Changing an antibody Fv against a LuxR-related regulator

The target is a LuxR C-terminal-related transcriptional regulator from Altererythrobacter segetis.

Target sequence: MSLDSHQRDPLSLIAALTATERQILSALVQGRSIKSIAMMLSLPLDETESARDVLMEKLSARTVADAVRIGLLARIQ

Starting Fv, numbered sequentially along each chain: VH: QVQLQQSGPDVVRPGVSVKISCKGSGYTFTKSSMHWVKQSHAKSLEWIGVIYVDRDNIKYNQKFKGKAAITVDKSSSTAYLELARLTSEDSAIYYCASIPLDSSSHYWGQGTSVTVSS VL: DIVLTQSPATLSVTPGDSVSLSCRASQTIDEFLHWYQQKSHESPRLLIKYASILESGIPSRFSGSGSGTDFTLSINSVETEDFGMYFCQQRYQTPLTFGAGTKLELK

The predicted pose of the binder on its target:
């Protein structure tokens, strides 16, 4: 479990996500590809990629793996 | 059931603005996207833009920047399309279409006819 | 902008015929293509999602195939209620774009 230089409570970080961003993170935790997520959420691919980038910024996650760890620690479903 | 009810037809003179409404029901409006589509007499369909209501994010087709303005009123679950400085080229049927976050289905309003008469 | 080219522009058929409608994209769009039907004086109706997934409530005589740049909508044994316009739409990147449509008509 590794966060950037600023460690924050995972539940607090998840609380800042929009409904779409939470669904994207939940799907990433399940191992879904960004294309699969776009199809699942009925979003254009480029907008799904943009929303993923925003959620990673909100989580201070440098990689998808970092974002997934935060989601697992917060028990995102 | 999900329903999108659009405002009635408008016949207007060139140079004025119109505002079309689209009221959503049967789903969580604030967890959805609302798209606007223009259909001209040539039967072509053109995507105007979208608002992602859950994050207040609006995207426009560049062709419609300065012509179209998309807004929502979350308290009434209503989206609006405003068309400015109308010309005869704006005469068309305008559709709203919603994609609720918790549904894989696309829902369309009945369309609103705008006729610009000189 | 991604251009979608539909062919033919018009397809005249007798009920019972099987037909295929083409949509070609100006660049790869993977499977991010939808098909819509529009009957006279009606709003568009979603038929096929993501190239091949049949929308709930759509008759099984409709099917879709393709990936990348070449896509096909097939109607097995056309029925009289199937006449109208058919549009493809890409959802790969904004601005979302439609093809010009194929008119399916009697005879």

Every structure and binding outcome here is computed, not measured.

If VH K59N/S104N went into the starting design, would the predicted complex be more or less stable? More stable. In CDR-H2, Asn59 replaces a salt bridge to the target's Glu47 with a hydrogen bond, and VH Tyr52 gains one to the same carboxylate. In CDR-H3, Asn104 loses a faint contact with target Ser42. Neither change can be credited alone, and both enter the running best.

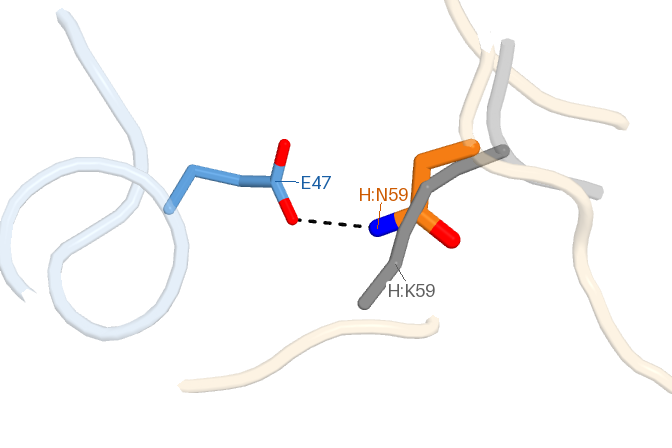
VH K59N beside target Glu47, with the old side chain gray, the new one orange and the target blue. Dashes in these pictures mark polar contacts in a single prediction; the description keeps to bonds found in a majority of the models.

Would VH D54Q/L101F with VL F32W be a gain or a loss for predicted binding? A large loss, with no reliable pose. VH Asp54 had hydrogen-bonded to target Thr20, VH Leu101 lay against Ala19 and Gln23, and VL Phe32 covered Lys35, Ala38, Met39 and Leu45. Every replacement is larger, so crowding is plausible.

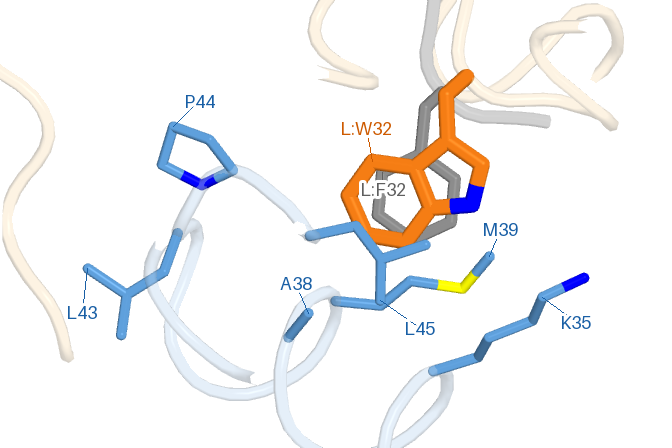
VL F32W among target Lys35, Ala38, Met39 and Leu45.

What does VH Y52S/I99F do to predicted binding? It becomes much weaker. Tyr52 rested on the target's Leu43 and Glu47, whereas the short serine holds neither. Phe99 in CDR-H3 presses closer to target Ser42, but that apparently cannot replace the lost ring and its hydrogen bond.

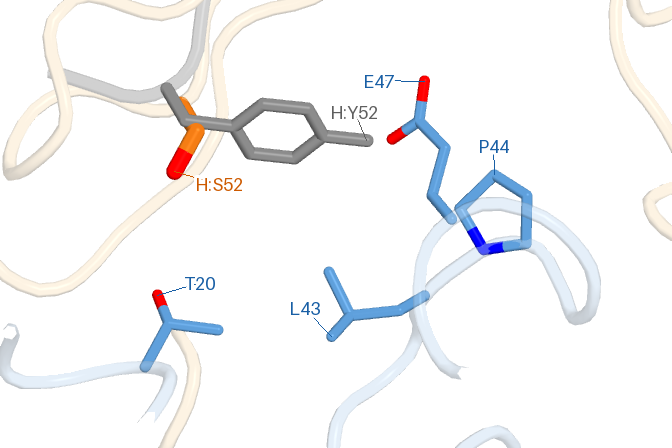
VH Y52S near target Leu43, Pro44 and Glu47.

Is the VH N57V, VL Q93R variant a weaker or stronger predicted partner? Stronger, it appears. Arg93 in CDR-L3 lies against target Asp46, which glutamine only grazed, while Val57 gives up a marginal contact with Glu47. Positive charge may suit this acidic patch, though no salt bridge appears, and VH Tyr52 and VL Arg91 lose hydrogen bonds to Glu47 and Ser42. Both changes are carried forward.

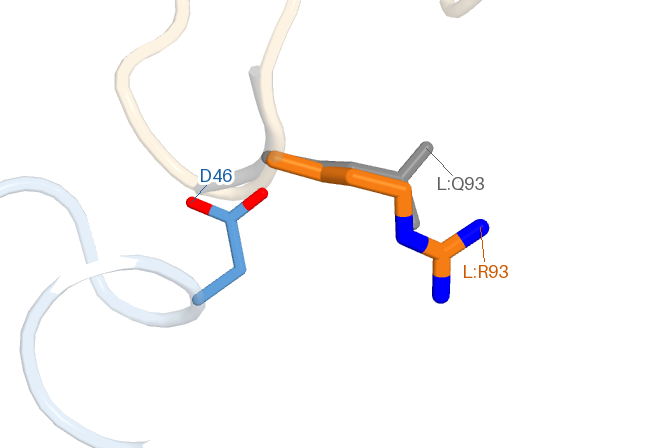
VL Q93R beside target Asp46.

Is VH Y52F/N59L with VL F32I predicted to be a poorer binder than the running best? Yes, far poorer, and its placement is uncertain. The VH changes strip polar groups from beside target Glu47, including the amide bonded to it. VL Ile32 also replaces a broad ring over the target's Lys35 to Met39 stretch. Either could be costly.

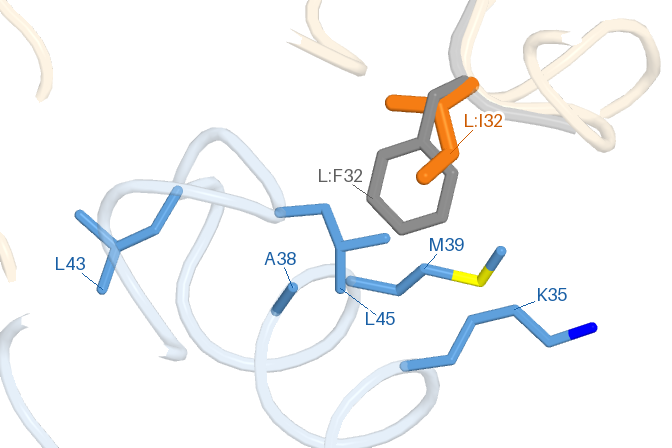
VL F32I, laid onto the earlier pose, near target Lys35, Ala38, Met39 and Leu45.

With VH D102Y and VL E31Q, would the modelled complex be more or less stable? About equally stable, so the running best stands. Tyr102 leans on target Gln23 where aspartate made a hydrogen bond. Gln31 loses the salt bridge to Lys35 and merely brushes Met39. These polar links seem dispensable, unless new packing offsets their loss.

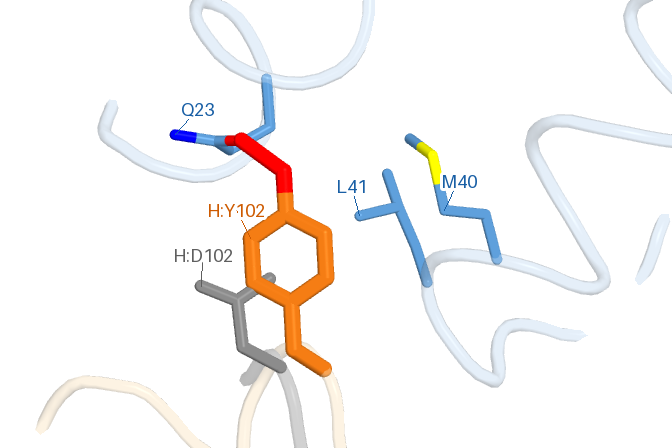
VH D102Y near target Gln23, Met40 and Leu41.

Would VH Y52K with VL L96K be a predicted gain or loss? A large loss, leaving no dependable pose. VH Tyr52 sat against target Leu43 and Glu47, and VL Leu96 against Pro44. Although lysine could pair with Glu47, putting charges against the nonpolar leucine and proline is probably unfavorable.

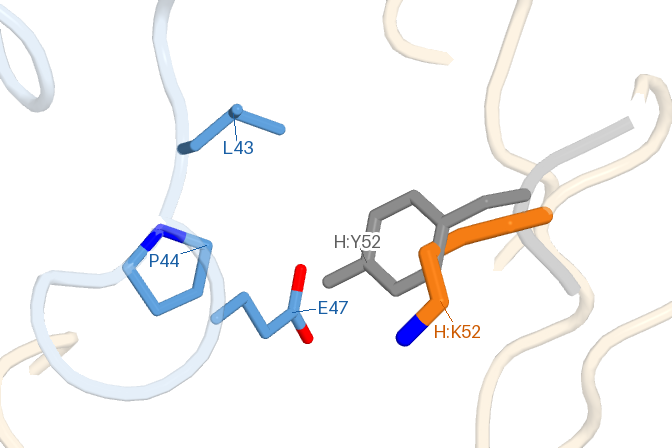
VH Y52K beside target Leu43, Pro44 and Glu47.

What consequence does VH I99L with VL Y92R have for predicted binding? It becomes weaker. Leu99 settles against target Ser42. Arg92 keeps the contact with Leu45 and bonds backbone to backbone with both Leu45 and Asp46, while VL Arg91 loses its bond to Leu45. The contacts give no clear cause, though a third consecutive arginine may strain CDR-L3.

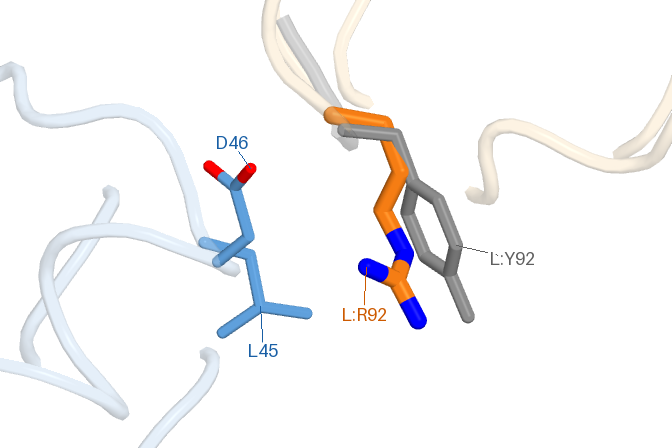
VL Y92R beside target Leu45 and Asp46.

Is VH D102R with VL Y50A/Y92P a weaker or stronger predicted partner? Much weaker, it appears, with no trustworthy pose. VH Asp102 had bonded to target Gln23, and VL Tyr50 in CDR-L2 touched Met39 and bonded to the Ala38 backbone, beyond alanine's reach. Proline restricts the backbone and may distort CDR-L3 where it pairs with target Asp46.

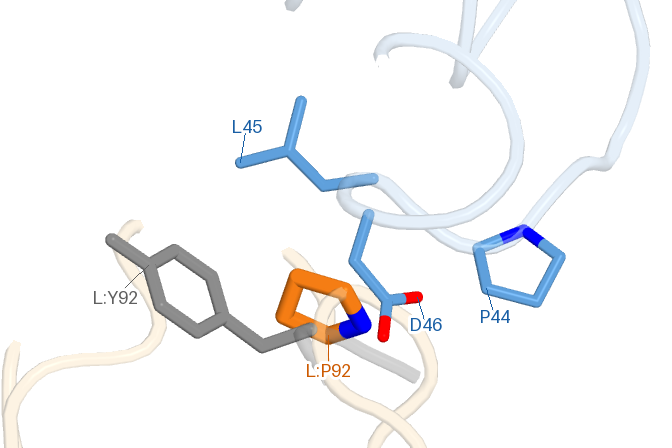
VL Y92P, laid onto the earlier pose, near target Pro44, Leu45 and Asp46.

Is VH R55Y/L101F/S103D expected to be a poorer binder than the running best? Yes, far poorer. Tyr55 gains a hydrogen bond to target Thr20, but VH Asp54 loses its bonds there, and VL Tyr50 its bond to Ala38. Phe101 only skims Thr20 and Gln23, giving up leucine's contact with Ala19, and Asp103 holds nothing. The fit around Thr20 seems disturbed.

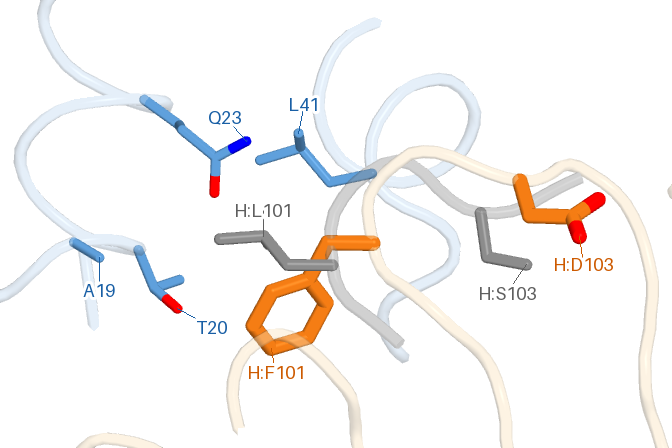
VH L101F/S103D near target Ala19, Thr20, Gln23 and Leu41.

If VL D30T/E31I/Y92W went in, would the predicted complex be more or less stable? Far less stable, with no settled pose. Asp30 and Glu31 in CDR-L1 both met target Lys35, the latter through a salt bridge. Losing Glu31 was tolerated earlier, so the trouble may be removing both acids, or fitting tryptophan against target Leu45.

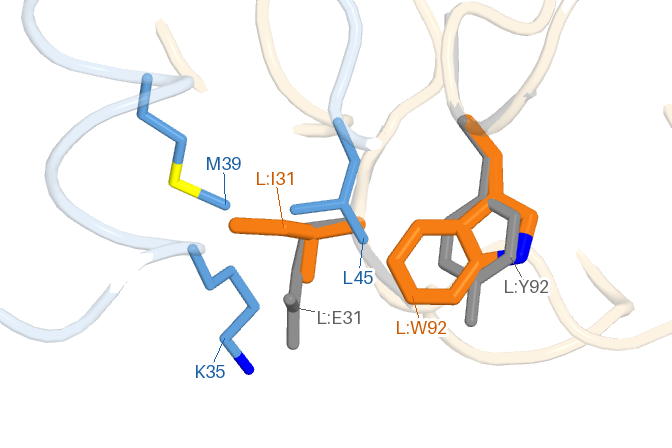
VL Y92W/E31I, laid onto the earlier pose, near target Lys35, Met39 and Leu45.

Would VL Y92F/R93Q/T94R be a gain or a loss for modelled binding? A large loss, and the Fv docks differently. Phe92 now meets target Val64, Gln93 grazes Arg62 and Thr63, and Arg94 forms a salt bridge with Glu57. Thr94 had held target Asp46 through both backbone and side chain, so replacing it may release the original anchor.

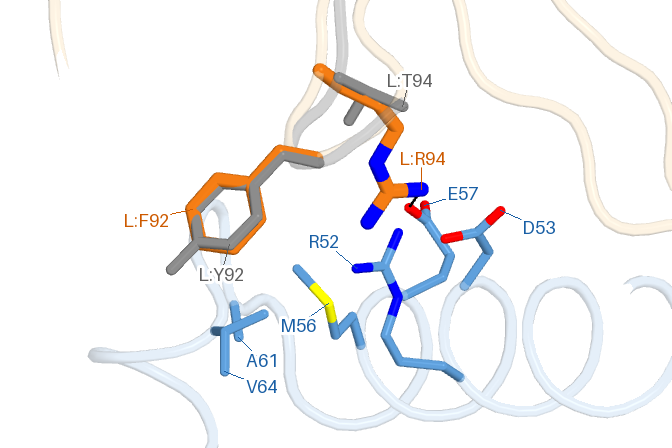
VL T94R/Y92F, with the old binder laid onto the new pose, near target Met56, Glu57 and Val64.

How does VH L101W with VL Y50S affect predicted binding? It becomes weaker. Trp101 keeps leucine's contacts with target Ala19 and Gln23 and adds Thr20. Ser50, however, loses the bond to the Ala38 backbone and scarcely reaches Met39. Lost aromatic cover is a plausible cause, although tryptophan's bulk cannot be excluded.

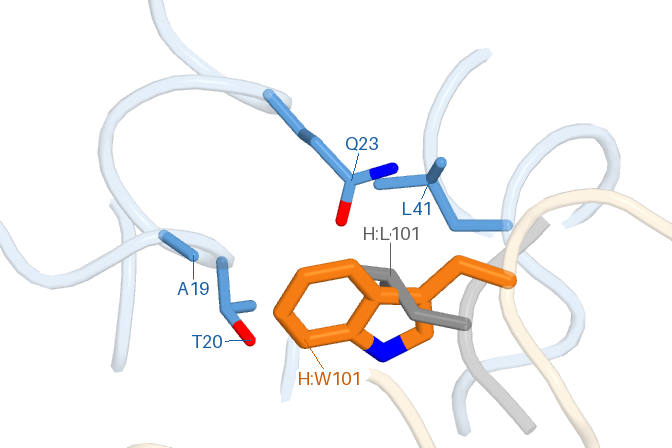
VH L101W near target Ala19, Thr20, Gln23 and Leu41.

Is the VH Y52W, VL R93I variant a weaker or stronger predicted partner? Weaker, it appears. Trp52 retains tyrosine's contacts, adds target Pro44 and hydrogen-bonds to Glu47. Ile93 still touches Asp46 but offers it no opposite charge, and VL Arg91 loses its backbone bond to Leu45. Those losses may outweigh the larger ring's contacts.

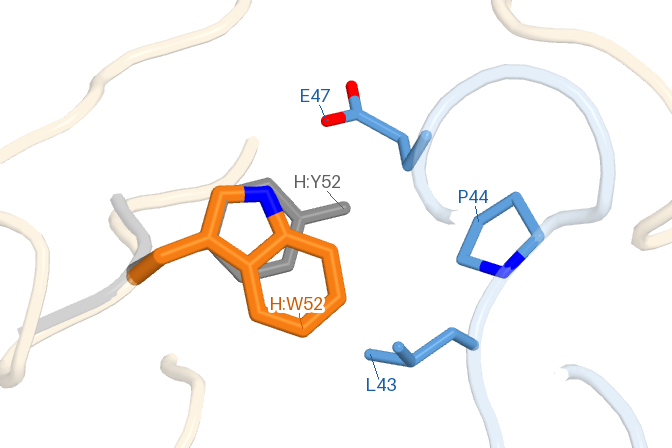
VH Y52W beside target Leu43, Pro44 and Glu47.

Is VH Y52E/N59Q predicted to be a poorer binder than the running best? Yes, far poorer. Glu52 abandons the contact with target Leu43 and puts negative charge close to Glu47, which probably repels it. The longer Gln59 still touches Glu47 but loses asparagine's hydrogen bond.

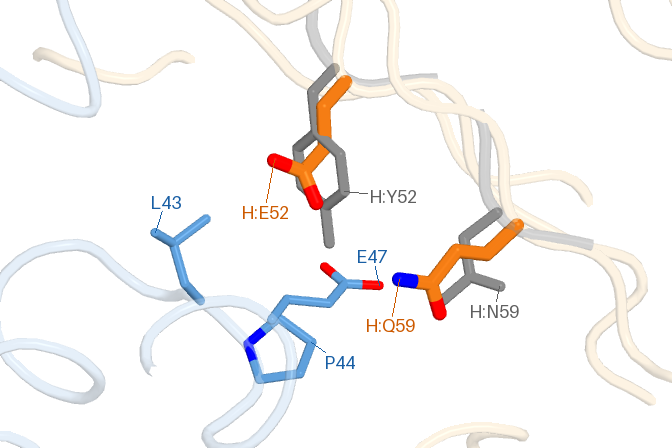
VH Y52E/N59Q near target Leu43, Pro44 and Glu47.

With VH K31L and VL R91A/Y92L, would the modelled complex be more or less stable? More stable. Leu31 in CDR-H1 lightly meets target Ala19, where lysine had no lasting contact. Ala91 skims Leu43 to Leu45, and Leu92 rests on Leu45, taking over the backbone bond Arg91 made to it. VL Thr94 gains Pro44, although VL Phe32 loses Leu45 and VL Tyr50 its bond to Ala38. Smaller nonpolar side chains may seat CDR-L3 better on this hydrophobic stretch. All three changes join the running best, their separate effects unknown.

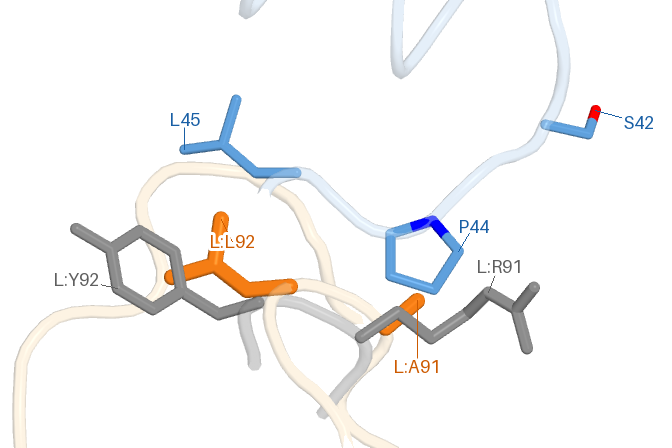
VL Y92L/R91A near target Ser42, Pro44 and Leu45.

Would VH V53L/S105A be a predicted gain or loss? Neither one, and the running best stays. These CDR-H2 and CDR-H3 positions make no lasting contact with the target before or after, which probably explains why such mild changes pass unnoticed.

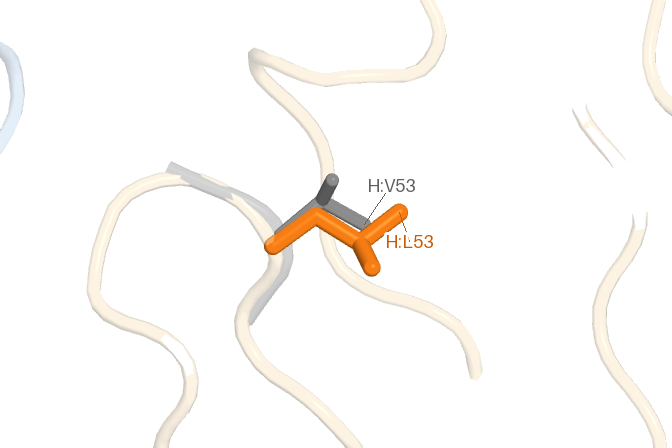
VH V53L, with no target residue close enough to be drawn.

What does VH N59K with VL I53T do to predicted binding? Essentially nothing, so neither change is kept. Lys59 restores the original salt bridge to target Glu47 in place of asparagine's hydrogen bond, and VH Arg55 forms another. Thr53, like isoleucine, stays clear of the target, while VL Thr94 loses packing against Asp46 and Glu47. Glu47 seems to accept either partner at VH 59, which cautions against crediting the first round to K59N.

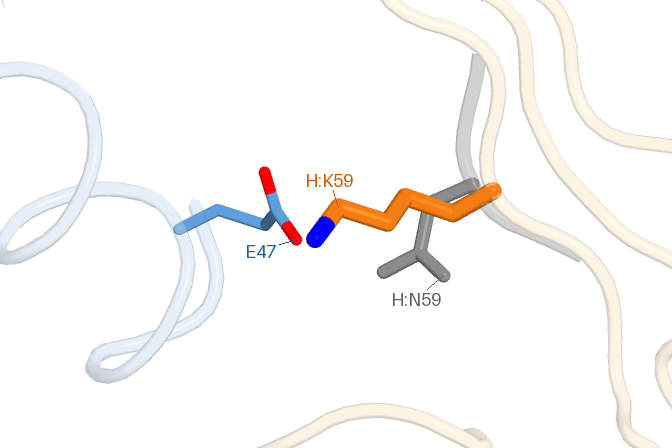
VH N59K beside target Glu47.

The best design overall carries VH K31L/N57V/K59N/S104N and VL R91A/Y92L/Q93R. It is predicted to bind far better than the start, with a confidently modelled interface in which VH Asn104 now hydrogen-bonds to target Ser42.

Final sequence: VH: QVQLQQSGPDVVRPGVSVKISCKGSGYTFTLSSMHWVKQSHAKSLEWIGVIYVDRDVINYNQKFKGKAAITVDKSSSTAYLELARLTSEDSAIYYCASIPLDSNSHYWGQGTSVTVSS VL: DIVLTQSPATLSVTPGDSVSLSCRASQTIDEFLHWYQQKSHESPRLLIKYASILESGIPSRFSGSGSGTDFTLSINSVETEDFGMYFCQQALRTPLTFGAGTKLELK

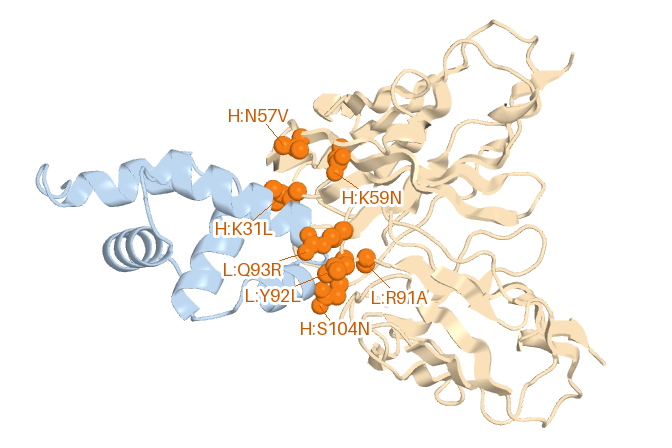
The whole final complex, with the target pale blue, the binder pale orange and the side chains that differ from the start as orange spheres.

The predictions favor a close grip on the target's Leu43 to Glu47 stretch, though changes came in groups and each preference is an inference. CDR-L3 does best with small Ala91, Leu92 against Leu45, positive Arg93 beside Asp46, Thr94 hydrogen-bonding to Asp46, and nonpolar Leu96 on Pro44. Target Leu43 and Glu47 suit tyrosine at VH 52, with asparagine or lysine at VH 59.

On either side, the predictions favor VH Asp54 bonding to target Thr20, VH Leu101 against Ala19 and Gln23, aromatic VL Phe32 and Tyr50 on Met39, and an acid in CDR-L1 facing Lys35. They argue against replacing VH Tyr52, especially with an acid, enlarging VH Leu101, shrinking VL Tyr50, placing charge against target Pro44, or putting proline at VL 92 or arginine at VL 94.